# Side chains at a minibinder's interface with a DUF3168 protein

The target was a DUF3168 domain-containing protein.

Target sequence: MKARRLPADHVVPVKEFLVAQLAADTSDASAGQNLPDGWGPSSAPAVVVESDPGSVDEWPVYTGEQIRITVYAAGRTQARALTARCMGWLLALRVPGVGIRPGTGILVDRDPDTRGFIAGFTVRSRARTQSF

Starting binder sequence: NPQLDRLQRRAADLQRRLDEWQRLQRRSRGASREKRQRIADEIQRLAFWLGVAQRRIARLQRRLAREARQ

Backbone model:
């Protein structure tokens, strides 16, 4: 009889890691899984962590995901700089429970819906399944 | 809903441009490595922003569905 496995949660560990890094950097930016309601250019910067569809090619031991990091800020330079710091932390430091490898580079654009700027990148994540 | 309409038009525009660049990519398999790379880069860029728009659409649709149940 095969052991039952739960796919890993990749998003929460990455989000919590970025919350900790932002706090250590004395940043006023938030990190979460959603953009705060009513966010606009007068708001503090926001980092949004999401998962795109992933892979189960290494089942039953690992799952893989593409983690999308998007950063909202009032200025283009501000958005790019915060995004670059997030990329640096994710690719240089250990994220508990999740292996992180490079994905895309950083893209920046004006966001007409919020009237701020949005920057972002992806990383590839890998995490061990859990028994249940 | 005017916000949903704007997002849907943005996503449709991004999808149309992505389709055009993907057709160009298929026609350019014999092009220089530099040209093929520039085409691939634009496709990646369009796909990234399309993903952002689609996720915003999905979130807004869920919110509107919740509000309609009240």
């Amino acid at each position: 009889m095969k052991a039952r496995r739960l796919p890993a949660d990749h998003v929460v560990p990455v989000k919590e890691f970025l919350v900790a890094q932002l706090a250590a950097d004395t940043s006023d930016a938030s990190a979460g899984q959603n953009l705060p309601d009513g966010w606009g250019p007068s708001s503090a910067p926001a980092v949004v962590v999401e998962s795109d569809p992933g892979s189960v090619d290494e089942w039953p031991v690992y799952t893989g995901e593409q983690i999308r990091i998007t950063v909202y800020a009032a200025g283009r330079t501000q958005a790019r700089a915060l995004t670059a710091r997030c990329m640096g932390w994710l690719l240089a430091l250990r994220v508990p429970g999740v292996g992180i490898r490079p994905g895309t580079g950083i893209l920046v654009d004006r966001d007409p819906d919020t009237r701020g700027f949005i920057a972002g990148f992806t990383v590839r994540s890998r995490a061990r399944t859990q028994s249940f | 809903n005017p916000q949903l309409d704007r997002l849907q038009r943005r996503a449709a525009d991004l999808q149309r441009r992505l389709d055009e660049w993907q057709r160009l990519q298929r026609r350019s398999r014999g092009a220089s490595r530099e040209k093929r790379q520039r085409i691939a880069d634009e496709i990646q860029r369009l796909a990234f922003w399309l993903g952002v728009a689609q996720r915003r659409i999905a979130r807004l649709q869920r919110r509107l569905a919740r509000e309609a149940r009240q």

Every structure and every effect on binding described here was computed, not measured.

## The charged and hydrophobic surfaces facing helix 2

The R55->D variant outperformed the starting design in predicted binding. On the binder's second helix, R55 had formed salt bridges with target E50 and D52 and a hydrogen bond to the backbone of target S51. Aspartate gave these up and paired with target R68, which also gained a hydrogen bond to the backbone of binder G51. Engaging R68 apparently outweighed the cost of placing an acid beside E50. This variant became the baseline.

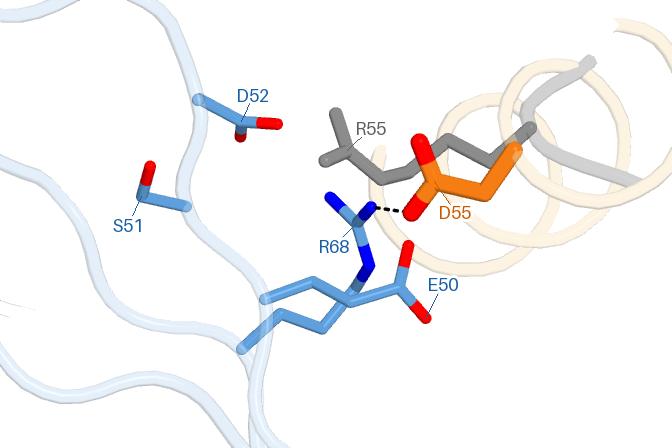
R55->D, with the old side chain in gray, the new one in orange, and target E50, S51, D52 and R68 in blue. Here and below, any dashes link polar atoms that lie close in one sampled model; the description keeps to bonds found in a majority of the models.

The sequence containing L7->N + W49->A was predicted to bind more loosely and was set aside. Binder position 7, on helix 1, only grazed target D113 with either side chain. On helix 2, W49 had rested against target D109 and I118, whereas alanine made no lasting contact. Losing the ring was the likelier cause, although the mutations were not tested separately.

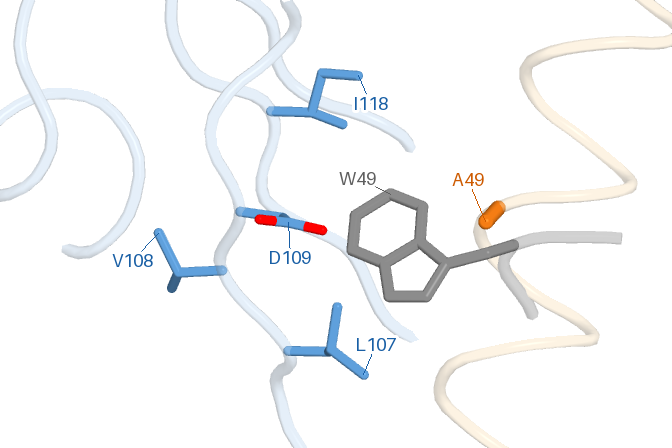
W49->A beside target L107, V108, D109 and I118.

For R59->H, the prediction was enhanced binding. This helix 2 arginine had lain against target N34 and formed a salt bridge with target E50. Histidine stayed against N34 and exchanged the bridge for hydrogen bonds to target N34 and D37. A compact polar ring seemed to suit that loop, though contacts also shifted elsewhere, including a new hydrogen bond from binder Q3 to target D113. H59 joined D55 in the baseline.

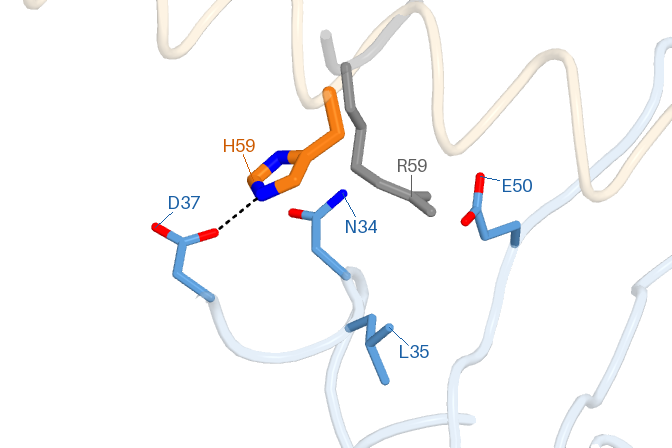
R59->H with target N34, L35, D37 and E50.

## The strand surface and its flanking loops

The computed outcome of F48->Q + D55->N was a loss of binding, so neither mutation was kept. Binder F48, on helix 2, had covered target R68, T70, L107, G120, F121 and T122. Glutamine hydrogen-bonded to R68 but otherwise reached only L107. Binder N55 hydrogen-bonded to target E50 and gave up the salt bridge to R68. Either the reduced coverage or the missing charge could have been responsible.

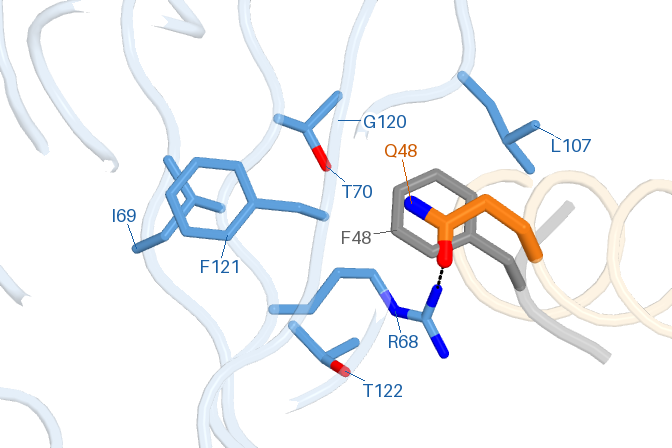
F48->Q among target R68, T70, L107, G120, F121 and T122.

The R63->N variant was expected to bind about as tightly as the baseline. Near the end of helix 2, arginine had lain against target D37 in a salt bridge, and asparagine hydrogen-bonded to the same residue. One polar contact apparently stood in for the other, and the baseline kept R63.

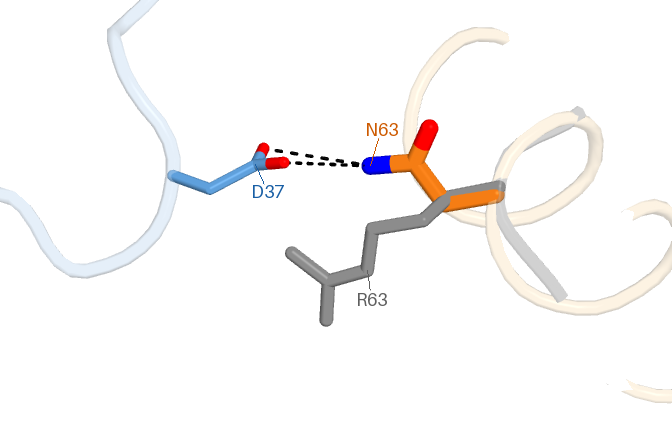
R63->N next to target D37.

According to the prediction, F48->D made the binder far worse at holding the target, and it was dropped. The variant could not be placed reliably, so there were no new contacts to read. Presumably a small carboxylate, which is costly to remove from water, could not replace a phenyl ring against the target's strands, even with target R68 nearby.

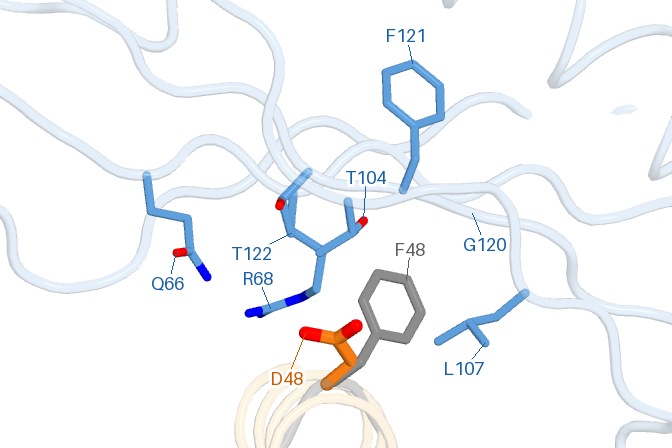
F48->D laid onto the earlier design's pose, near target Q66, R68, T104, L107 and G120 to T122.

The F48->Y + R56->P variant fell far short of the baseline in predicted binding and was not carried forward. It too lacked a trustworthy bound arrangement. Binder R56 had formed salt bridges with target D111 and D113; proline would remove that charge and could distort helix 2. Tyrosine also added a hydroxyl at a closely packed site, so the loss could not be assigned to proline alone.

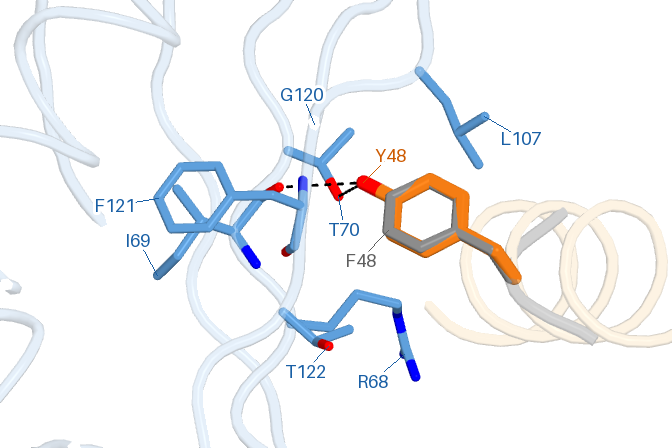
F48->Y with target R68, I69, T70, L107 and G120 to T122.

The sequence containing R56->Y was modelled as binding far more loosely. Tyrosine leaned on target L35, leaving the acidic loop at target D111 and D113 without its arginine partner. Binder H59, R62 and R66 picked up polar contacts with target L35, N34 and D37, respectively, but these apparently could not make up for the lost charge pairing. R56 stayed.

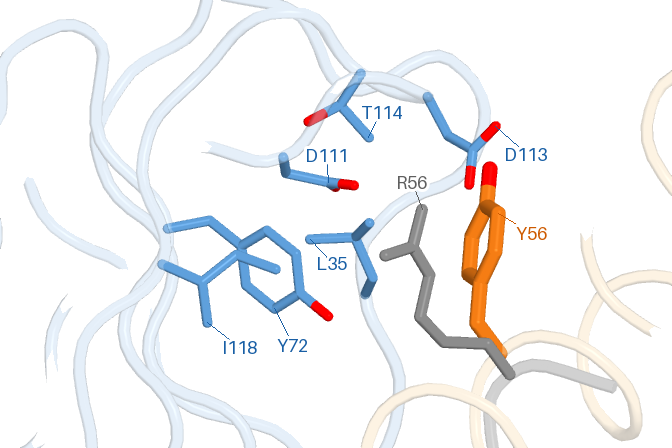
R56->Y amid target L35, Y72, D111 and D113.

With F48->Y + R63->T, the predicted result was reduced binding, and the baseline stood. Tyrosine preserved most of the phenylalanine's packing and hydrogen-bonded to target T70 and the backbone of target I69 and F121. Threonine let go of target D37 and found no other stable partner. The cost may have come from burying the tyrosine hydroxyl, from releasing D37, or from both.

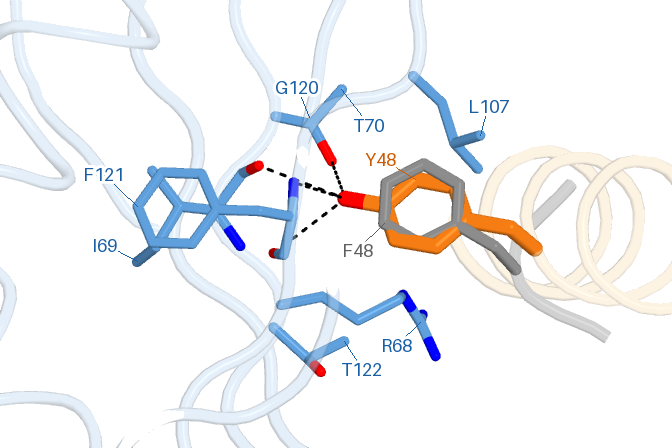
F48->Y against target R68, I69, T70, L107 and F121.

The computed outcome of F48->V was a large loss of binding. Of the broad target patch beneath binder F48, valine touched only L107. Hydrophobic character alone thus seemed insufficient: the site probably needed the reach and flat face of the ring, which was retained.

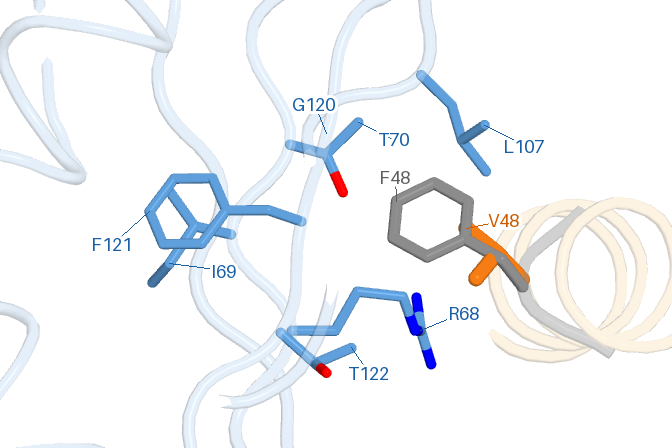
F48->V facing target R68, T70, L107 and G120 to T122.

The R45->F variant was expected to bind more weakly than the baseline and was not adopted. This helix 2 arginine had packed against target L107, while phenylalanine only skimmed target L107 and D109. In these surroundings, the rigid ring seemed to settle less well than the flexible arginine.

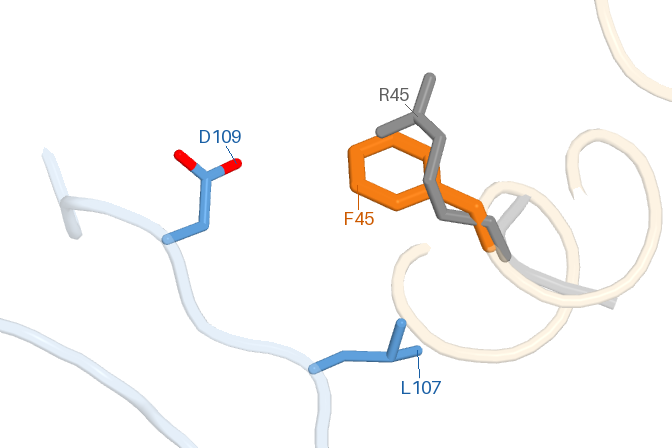
R45->F near target L107 and D109.

According to the prediction, R56->W left the binder far worse at holding the target, so arginine remained. No dependable model of the complex emerged. Tryptophan could not have maintained the salt bridges to target D111 and D113, and, as with tyrosine, the result suggested that aromatic bulk was no substitute for positive charge there.

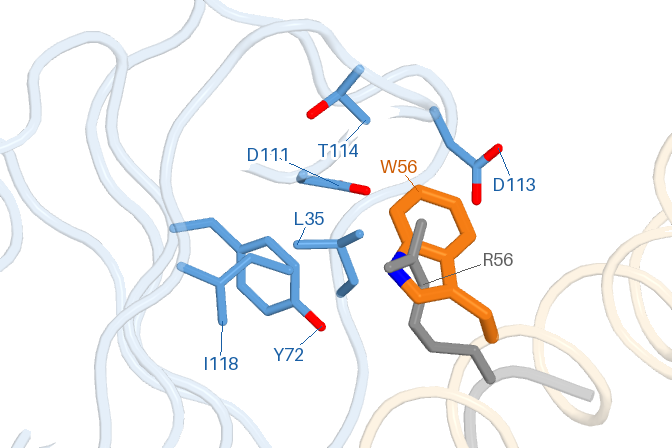
R56->W with target L35, Y72, D111 and D113.

The H59->W variant roughly matched the baseline in predicted binding. Tryptophan surrendered the hydrogen bonds to target N34 and D37 but spread across target N34, L35 and V48. Broader packing plausibly balanced the lost polar contacts, and the baseline kept H59.

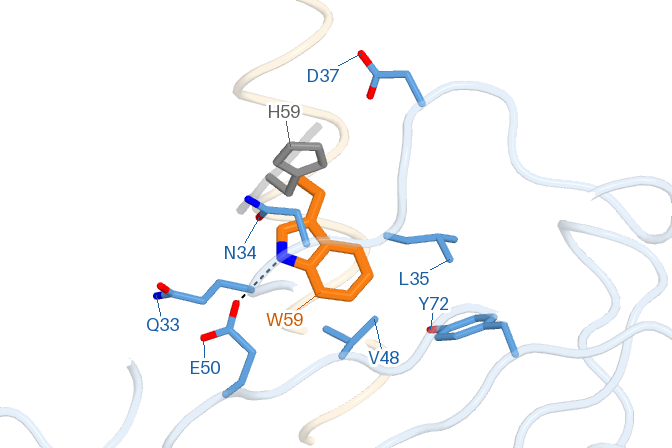
H59->W beside target N34, L35, D37 and V48.

The sequence containing F48->W was predicted to bind far more loosely and was discarded. The larger ring still met target R68, L107 and G120, but traded target T70, F121 and T122 for I118 and A119. Its binder neighbour W49 also came away from target L107 and V108. The indole was probably too large to sit where phenylalanine had.

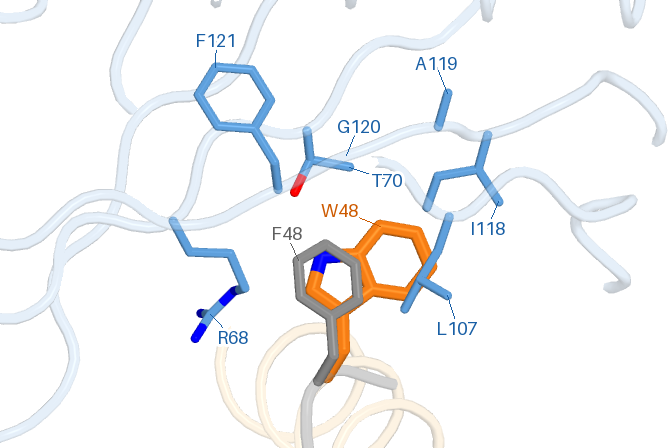
F48->W among target R68, T70, L107 and I118 to F121.

## The L107 to D109 strand and the adjoining loop

For R45->F + W49->F, the prediction was enhanced binding. Binder F49 kept the tryptophan's contacts with target L107, V108, D109 and I118, and binder F45 now settled against D109. Elsewhere, binder L7 closed onto target D113, while binder H59 lost its hydrogen bond to target D37. Because R45->F alone had been unfavourable on the same baseline, the smaller ring at 49 made the difference, perhaps by leaving room for F45. W49->F was not tried alone, and both mutations entered the baseline.

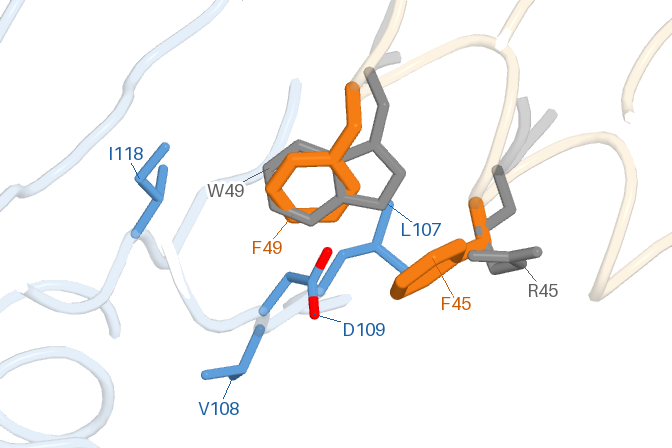
R45->F + W49->F along target L107, V108, D109 and I118.

The computed outcome of R10->W was an improvement in binding. From helix 1, arginine had formed a salt bridge with target D109 and touched target P112. Tryptophan gave up the bridge, stayed on P112 and reached target I118, while binder R56 gained a hydrogen bond to target Y72. Covering proline and isoleucine with a broad ring was plausibly worth more than the charge pair. W10 was carried forward.

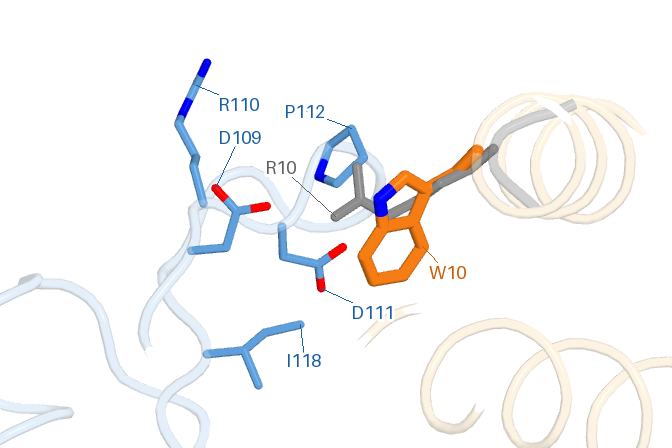
R10->W with target D109 to P112 and I118.

The L7->Y variant was expected to bind about as tightly as this new baseline. Leucine had rested on target D113; tyrosine also reached target P112 and hydrogen-bonded to target D111. However, binder R56 lost its salt bridge to D111 and its contacts with target Y72. The gains and losses may have cancelled, and L7 stayed.

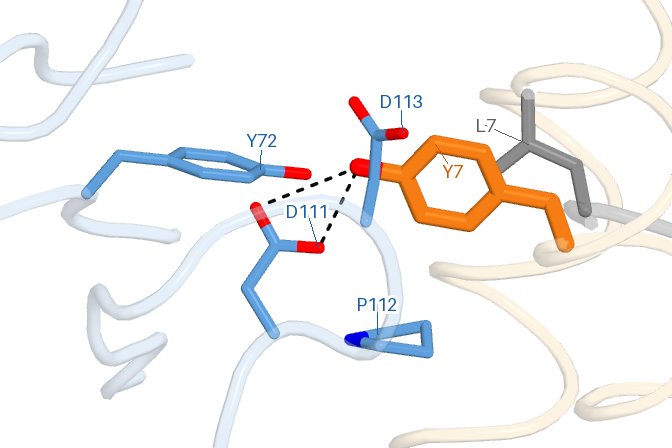
L7->Y near target Y72, D111, P112 and D113.

## The strand around T70

According to the prediction, V52->T made the binder no better or worse at holding the target. This helix 2 valine only brushed target R68, T70, Y72 and I118, and the similarly sized threonine made equally faint contact with R68, T70 and Y72. With so little contact, the hydroxyl probably had little to gain or disturb. V52 was retained.

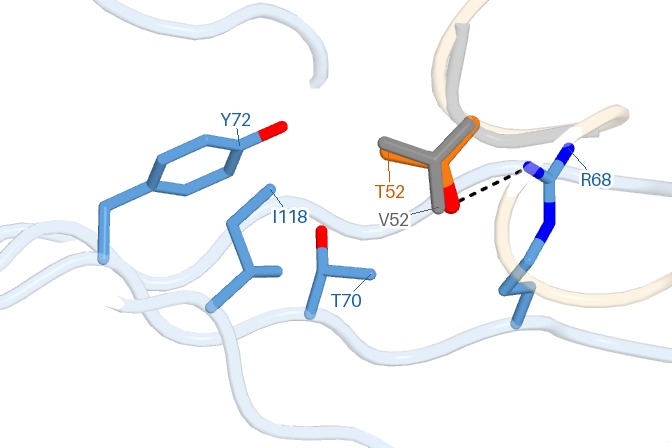
V52->T opposite target R68, T70, Y72 and I118.

## The interface as a whole

The best design carried R10->W + R45->F + W49->F + R55->D + R59->H. Its predicted binding was far better than that of the start, and its interface was modelled with confidence.

Final binder sequence: NPQLDRLQRWAADLQRRLDEWQRLQRRSRGASREKRQRIADEIQFLAFFLGVAQDRIAHLQRRLAREARQ

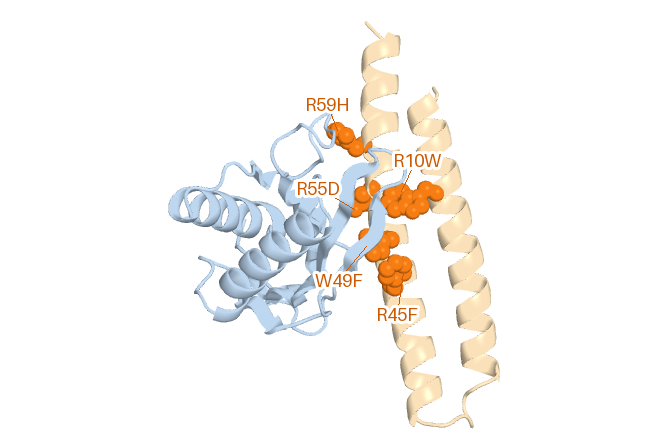
The final complex, with the target in pale blue, the binder in pale orange and the side chains that differ from the start as orange spheres.

Above all, the predictions favored phenylalanine at binder position 48, lying across the target's strands at R68, T70, L107 and G120 to T122, and arginine at binder position 56, paired with target D111 and D113. Around these, they favored phenylalanines together at binder positions 45 and 49, along the target's L107 to D109 strand, and tryptophan at binder position 10, over target P112 and I118.

On the polar side, they favored aspartate at binder position 55, facing target R68, and histidine or tryptophan at binder position 59, against the target's N34 loop. The binder tolerated tyrosine at 7, threonine at 52 and asparagine at 63 without predicted gain.

The changes to avoid, by the same predictions, were a smaller, acidic or bulkier replacement for binder F48, an aromatic in place of binder R56, and F45 while the binder still carried W49. Binder alanine at 49, proline at 56, and glutamine or tyrosine at 48 also looked unfavourable, though each was seen only alongside another mutation.